A phenylalanine on one strand of the target, an LTD domain-containing protein from Massilia, lay where the CDR1 and CDR3 loops of the starting nanobody met. All structures and binding effects described here were predicted by computation, and none was measured at the bench.

Target sequence: MLKIVNVNNTGVLQSEHVFLAVQANCNLGDYLLTDSTYGSDDEPSNKLRHVFFFPKLEVKQGQYVVLWTQSGRYSAGATTTNQVQHNVYWGLKETVWNVNGDRAFLFTAPRAQRSSLTVGPKKR

Starting nanobody: QVQLVESGGGVVQPGRSLRLSCAASGSISSLLKMGWYRQAPGKQRELVASIFVDVDLPNYADSVKGRFTISRDNSKNTMYLQMNSLKPEDTAVYYCYAARMPGTDSGLLQFEIYWGQGTQVTVSS

Backbone model:
């Protein structure tokens, strides 16, 4: 199970990030994160903003995940207390968390529960 | 600042139980996580158990799973470690720790860590 802990350095592209904790063994690929403006009932708005689909990665309880707004390549290292930290990158050219009332939402989207269809030209 | 006061250590025979307590005081509103480390003579300090302050979902070292239970009483700002079926290998100084919300500008998370003074647990015949 993955949980949002905080959003740090908002408005500064090179250091803005979402800090998440792994509370139970899981696959990051079963999650997505989005921003939304504050609504009247704590629900995300239906306006399209920013969405991040986490990569396929098995993570263990006690590890950390940092989602950087900027571009970068996945990496992992040890925190100052020797927990594994996974760095993932949104790859955006502008900050996400810069509107008064912005909220971060984390949704589960288990792979086995997804349906998709590719839309393309009709074959003759 | 955060102060951590451990209690409950002692000398016991193998197979017996002990319960450690850690009371937190001071500027505790921004604590992220609390837990226990231990250090045996000549060995590195190792994680025993930890728990997030806002989620009751503990993490344990493999060597203590099924024998030790960590819990927290949020109303008393006190954390407990119930240690059952103690073995001589559990002999160590046990340290309570607490971590604040970490930050970083460019890389790995920088935790502000508070340590207790430690309490001796000795398991011997």
């Amino acid at each position: 199970m993955l949980k949002i802990v905080n959003v740090n350095n908002t408005g500064v592209l090179q250091s803005e990030h979402v800090f998440l904790a792994v509370q139970a063994n899981c696959n990051l690929g079963d999650y997505l994160l989005t921003d939304s403006t504050y609504g009247s009932d704590d629900e995300p708005s239906n306006k399209l903003r920013h969405v991040f689909f986490f990569p396929k990665l098995e993570v263990k309880q006690g590890q950390y995940v940092v989602l950087w707004t900027q571009s970068g390549r996945y990496s992992a290292g040890a925190t100052t207390t020797n927990q594994v930290q996974h760095n993932v990158y949104w790859g955006l050219k502008e900050t996400v968390w810069n509107v008064n009332g912005d909220r971060a939402f984390l949704f589960t989207a288990p792979r086995a529960q997804r349906s998709s269809l590719t839309v393309g030209p009709k074959k003759r | 600042q955060v102060q951590l006061v451990e209690s409950g250590g002692g000398v016991v025979q193998p197979g017996r139980s002990l319960r450690l307590s850690c009371a937190a005081s001071g500027s505790i509103s921004s604590l992220l996580k609390m837990g226990w480390y231990r250090q045996a003579p000549g060995k590195q300090r190792e994680l025993v158990a930890s728990i997030f302050v806002d989620v009751d979902l503990p993490n344990y070292a493999d060597s203590v799973k099924g024998r030790f239970t960590i819990s927290r009483d949020n109303s008393k700002n006190t954390m407990y470690l119930q240690m059952n079926s103690l073995k001589p290998e559990d002999t160590a100084v046990y340290y309570c720790y607490a971590a604040r919300m970490p930050g970083t500008d460019s890389g790995l998370l920088q935790f502000e860590i508070y340590w207790g003074q430690g309490t001796q647990v000795t398991v011997s015949s």

Numbering runs sequentially along each chain, without an antibody scheme, and every mutation was in the binder. That phenylalanine, target F19, touched binder L32, M101, P102 and L109. CDR2 rested against target A21, Q23 and Q61, while the CDR3 backbone hydrogen-bonded to target N9, T80 and Q85.

Trial 1 applied L32->W + L108->E to the starting nanobody, the first working design. L32 in CDR1 had touched target F19, and L108 in CDR3 had lain against target G77, A78 and Q85. What the pair did to predicted binding was weaken it greatly, and it was dropped. The variant could not be placed reliably on the target. A bulky indole may have crowded the interface, or a carboxylate may have been a poor substitute for nonpolar packing, but the effects were not separated.

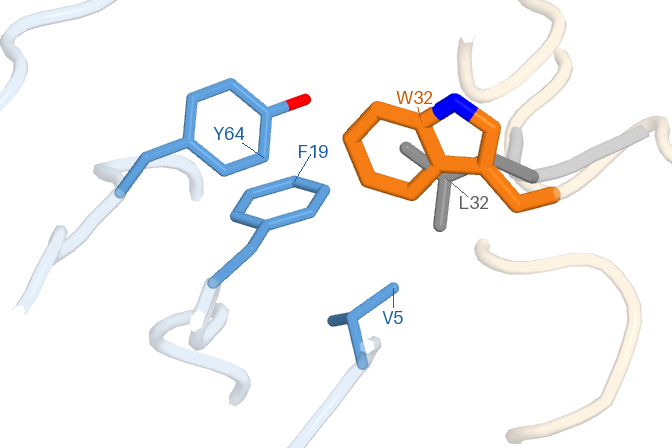
L32->W beside target V5, F19 and Y64, with the old side chain gray, the new one orange and target residues blue. In every panel, a dashed line is a polar contact in that particular model; the text goes by what most predictions agree on, which may be fewer bonds.

Trial 2 examined P58->T, at a CDR2 proline with no consistent target contact. Modelled binding was enhanced, and the variant became the working design. T58 only grazed target Q61. Elsewhere, the backbone of binder D56 gained a hydrogen bond to target K3 and binder F111 reached target F19, while binder F52, P102 and L109 left target A21, F19 and Y64, respectively. Removing the proline's backbone constraint probably let the binder settle differently.

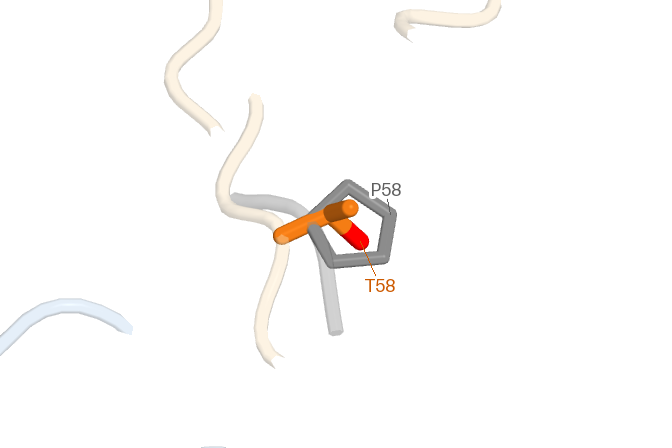
P58->T, with no target residue near enough to be drawn.

Trial 3 combined A99->D + G107->P in CDR3. A99 had no regular partner, and the G107 backbone had hydrogen-bonded to target Q85. Taken together, the mutations appeared to disfavor predicted binding strongly, and neither was kept. D99 brushed target T81, and the P107 backbone bonded to target Q85 and N87. Binder F52 regained target A21, but binder D56 lost its bond to target K3. These contacts did not explain so large a drop; the added charge or a stiffened loop may have contributed.

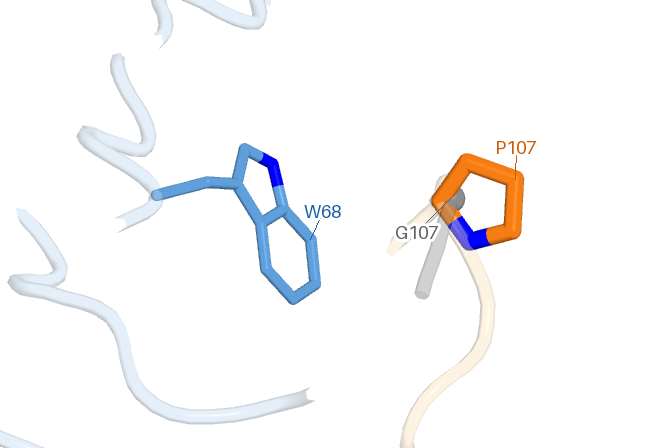
G107->P shown with target W68.

Trial 4 made L32->Y, at the CDR1 leucine resting on target F19. The substitution sharply reduced expected affinity and was discarded. Y32 kept that contact and added target V5, while binder P102 and T104 met target F19 and W68, respectively. The added contacts left the loss unexplained, though a poor fit for large rings here would also agree with trial 1.

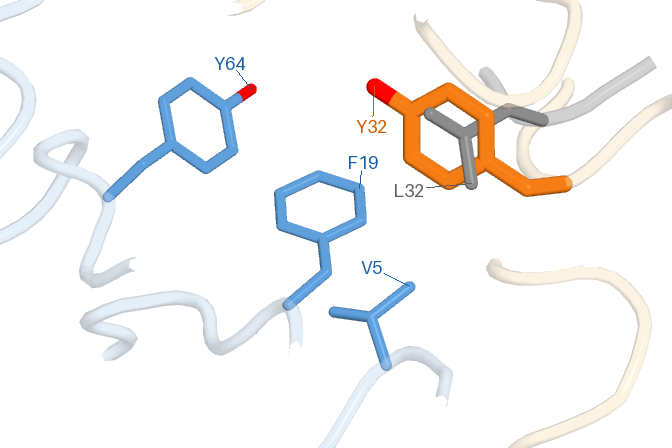
L32->Y shown with target V5, F19 and Y64.

Trial 5 introduced L57->K in CDR2, where the leucine had lain against target K3 and Q23. In the prediction it underperformed the working design by a wide margin, so leucine stayed. No dependable bound arrangement emerged. Leucine can pack along the methylene groups of lysine and glutamine, whereas the new lysine probably brought an unwelcome positive charge close to target K3.

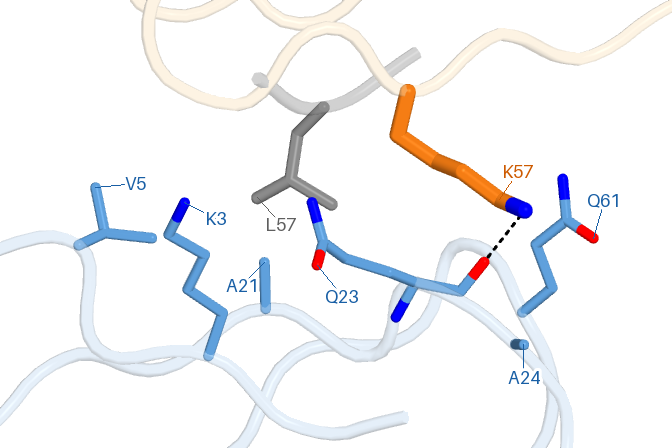
L57->K among target K3, V5, A21, Q23 and Q61.

Trial 6 paired V55->N + G107->P. V55 in CDR2 had lightly touched target I4 and V5, and G107 had its backbone bond to target Q85. The effect on computed binding was to weaken it severely, and both were set aside. The complex was too uncertain to yield contacts. The proline shared with trial 3 was a suspect, but a polar amide beside nonpolar target residues could also have been costly.

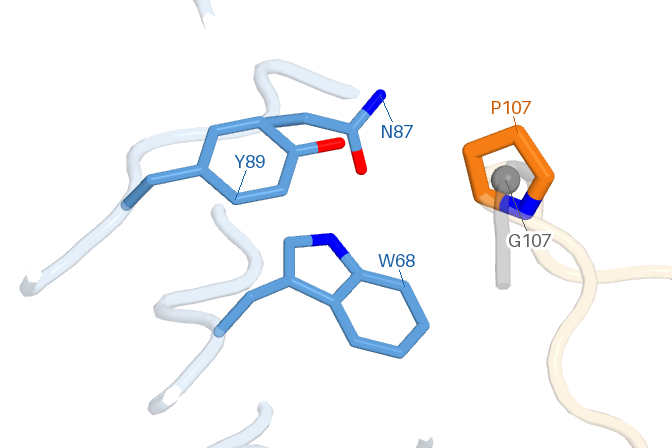
G107->P shown with target W68, N87 and Y89.

Trial 7 examined D54->S + L108->I. D54 in CDR2 had made no lasting contact, and L108 had leaned on target G77 and Q85. Predicted binding was enhanced, and both mutations entered the working design. S54 hydrogen-bonded to the backbone of target V5, while I108 kept the leucine's partners and added target A76. Binder F52 gained target F19 and A21, binder L109 traded target V66 for W68, and the backbone bonds from binder D56 and T104 to target K3 and N9 disappeared. A small neutral hydroxyl plausibly suited the target strand, and a branched isoleucine the flat alanine and glycine patch, but this trial could not divide the credit.

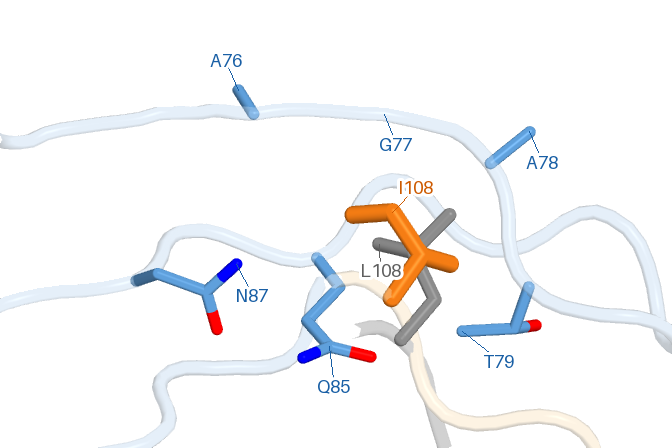
L108->I beside target A76, G77, A78, T79 and Q85.

Trial 8 made T104->F, at a CDR3 threonine that had only skimmed target N9, Q14, S15 and W68. Taken on its own, the mutation appeared to disfavor modelled binding heavily, and it was not retained. F104 settled against target H17 and W68, while binder L109 shifted from target W68 back to V66. The new ring may have competed with that leucine for the same surface.

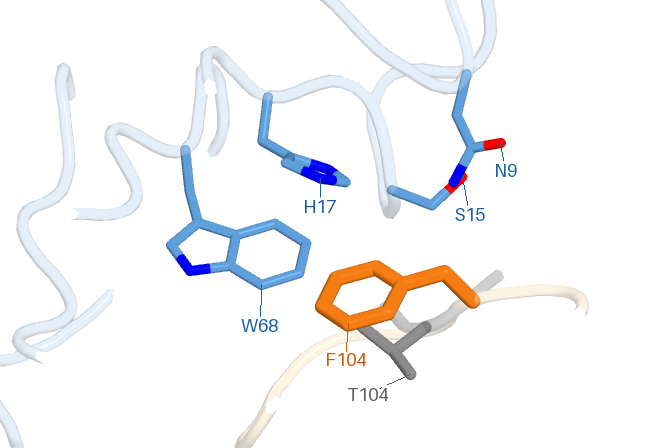
T104->F shown with target N9, S15, H17 and W68.

Trial 9 tested L57->D, again replacing the leucine against target K3 and Q23. The substitution greatly reduced predicted affinity and was dropped. No trustworthy placement of the binder was found. Since both charges had now fared badly here, loss of nonpolar packing was a likelier common cause than repulsion alone.

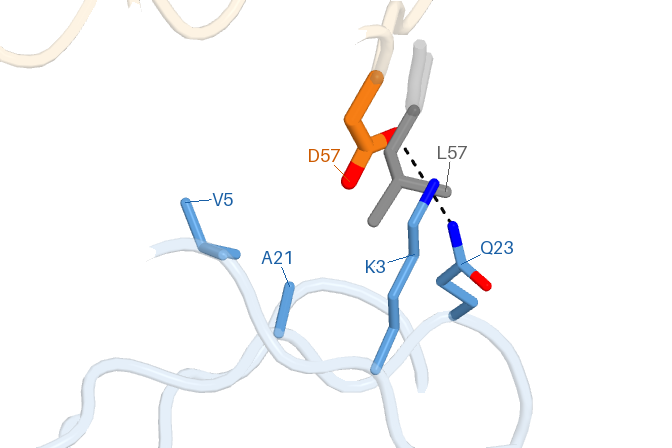
L57->D beside target K3, V5, A21 and Q23.

Trial 10 introduced L109->F in CDR3. The leucine had contacted target F19, W68 and Q85, with a backbone hydrogen bond to the glutamine. The variant outperformed the working design in the prediction and replaced it. F109 preserved those interactions and also reached target H17 and V66. Binder I108 gained target A78, although binder K33 lost its hydrogen bonds to target T81 and Q83 and its packing against the former. The phenyl ring seemed to fill this largely aromatic patch more completely than leucine had.

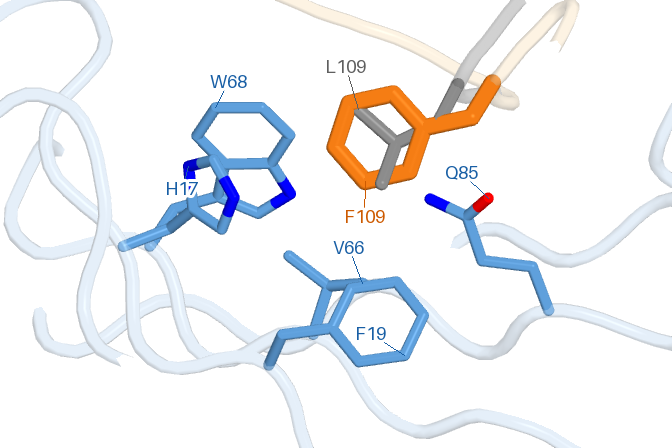
L109->F among target H17, F19, V66, W68 and Q85.

Trial 11 made I113->R, where the CDR3 isoleucine had rested on target T81, a loop residue. What this did to expected binding was weaken it, so isoleucine stayed. R113 still touched target T81 but showed no new polar interaction, and binder I108 lost target A78. A long, charged side chain probably cost more to hold there than a compact nonpolar one.

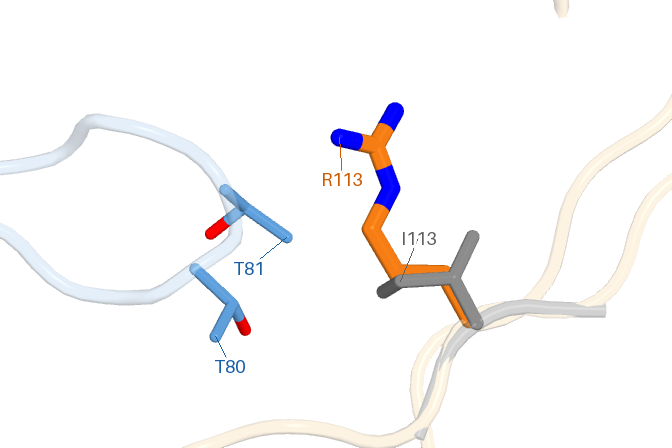
I113->R shown with target T80 and T81.

Trial 12 examined L57->Y + G107->F. L57 had packed against target K3 and Q23, and the G107 backbone had bonded to target Q85. Computed binding was greatly diminished, and neither mutation was carried forward. Y57 exchanged target K3 for A21 while keeping Q23. F107 touched target W68 and Q70, with backbone bonds to target Q85 and N87. Binder V55 picked up target K3, and binder I108 lost target T79. Either ring might have pushed its loop out of a better fit.

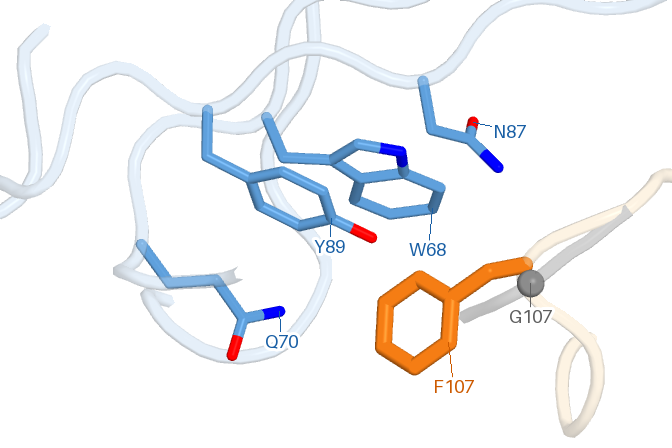
G107->F beside target W68, Q70, N87 and Y89.

Trial 13 tested L57->P, at the same leucine lying against target K3 and Q23. By itself, the mutation appeared to disfavor predicted binding, and it was discarded. P57 kept both partners, and binder K33 regained a hydrogen bond to target Q83, so the contacts did not account for the decline. Proline did less harm than lysine or aspartate, perhaps because it remained nonpolar, though shorter and more constrained than leucine.

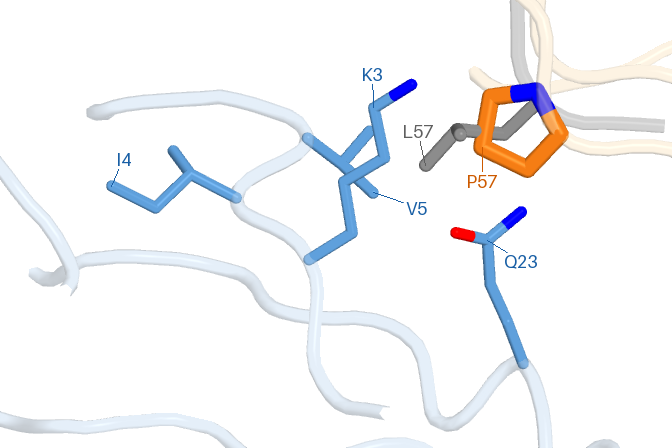
L57->P shown with target K3, I4, V5 and Q23.

Trial 14 made F109->T, replacing the ring that had spanned target H17, F19, V66, W68 and Q85. The substitution steeply reduced modelled affinity, and phenylalanine was retained. T109 kept target F19 and the backbone bond to target Q85, adding a side-chain bond to that glutamine, but the other packing vanished. Binder I108 also left target A76 and A78. An extra hydrogen bond apparently could not repay the loss of broad hydrophobic coverage.

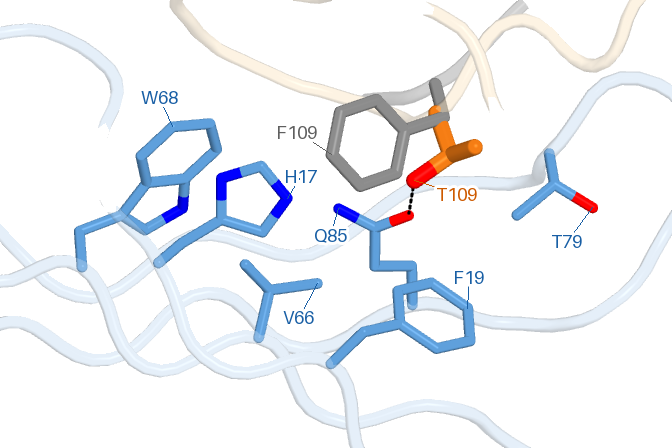
F109->T among target H17, F19, V66, W68 and Q85.

Trial 15 introduced I108->L, restoring the starting residue where isoleucine had covered target A76, G77, A78, T79 and Q85. The variant underperformed the working design in predicted binding and was not kept. L108 reached only target G77 and Q85, although the backbones of binder F109 and target T80 formed a hydrogen bond. This reversal isolated part of trial 7 and supported a contribution from isoleucine, whose branch near the backbone probably fitted the shallow surface better.

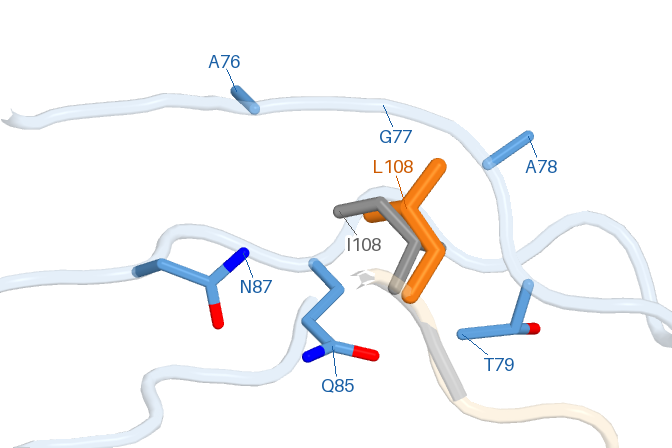
I108->L beside target A76, G77, A78, T79 and Q85.

The best design overall was that of trial 10, carrying D54->S + P58->T + L108->I + L109->F. It was predicted to bind far better than the starting nanobody, with moderate confidence in the modelled interface.

Final sequence: QVQLVESGGGVVQPGRSLRLSCAASGSISSLLKMGWYRQAPGKQRELVASIFVSVDLTNYADSVKGRFTISRDNSKNTMYLQMNSLKPEDTAVYYCYAARMPGTDSGIFQFEIYWGQGTQVTVSS

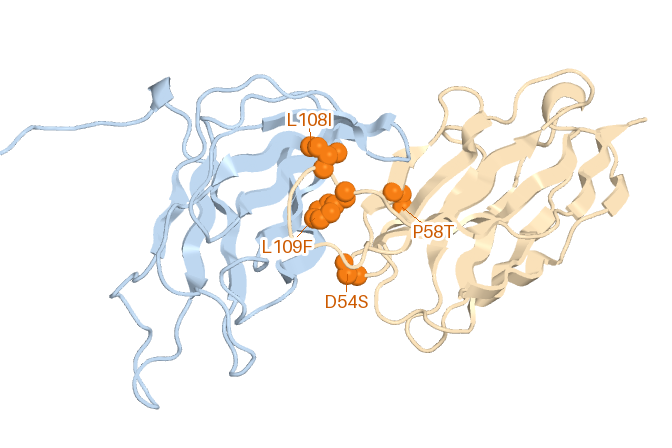
The whole final complex, with the target pale blue, the binder pale orange and side chains that differ from the start as orange spheres.

For this target, the predictions favored a binder that laid well-fitted hydrophobic side chains across the strands around target F19. In CDR3, that meant an aromatic ring at binder 109 to cover target H17, F19, V66 and W68, and isoleucine at binder 108 along target A76 to T79. Backbone hydrogen bonds to target Q85 and T80 accompanied this packing, binder F111 lay against target F19, Y64 and T79, and isoleucine was preferred to arginine at binder 113. In the other loops, the predictions favored leucine at binder 32 against target F19 and at binder 57 against target K3 and Q23, with threonine over proline at binder 58. Serine at binder 54 offered a hydrogen bond to the target V5 backbone, though it was never tested alone.

The changes to avoid, by the same predictions, were charge or proline at binder 57, large rings at binder 32 and 104, and a small polar residue at binder 109. Keeping glycine at binder 107 was the cautious choice, since every variant replacing it fared much worse, although each also carried another mutation.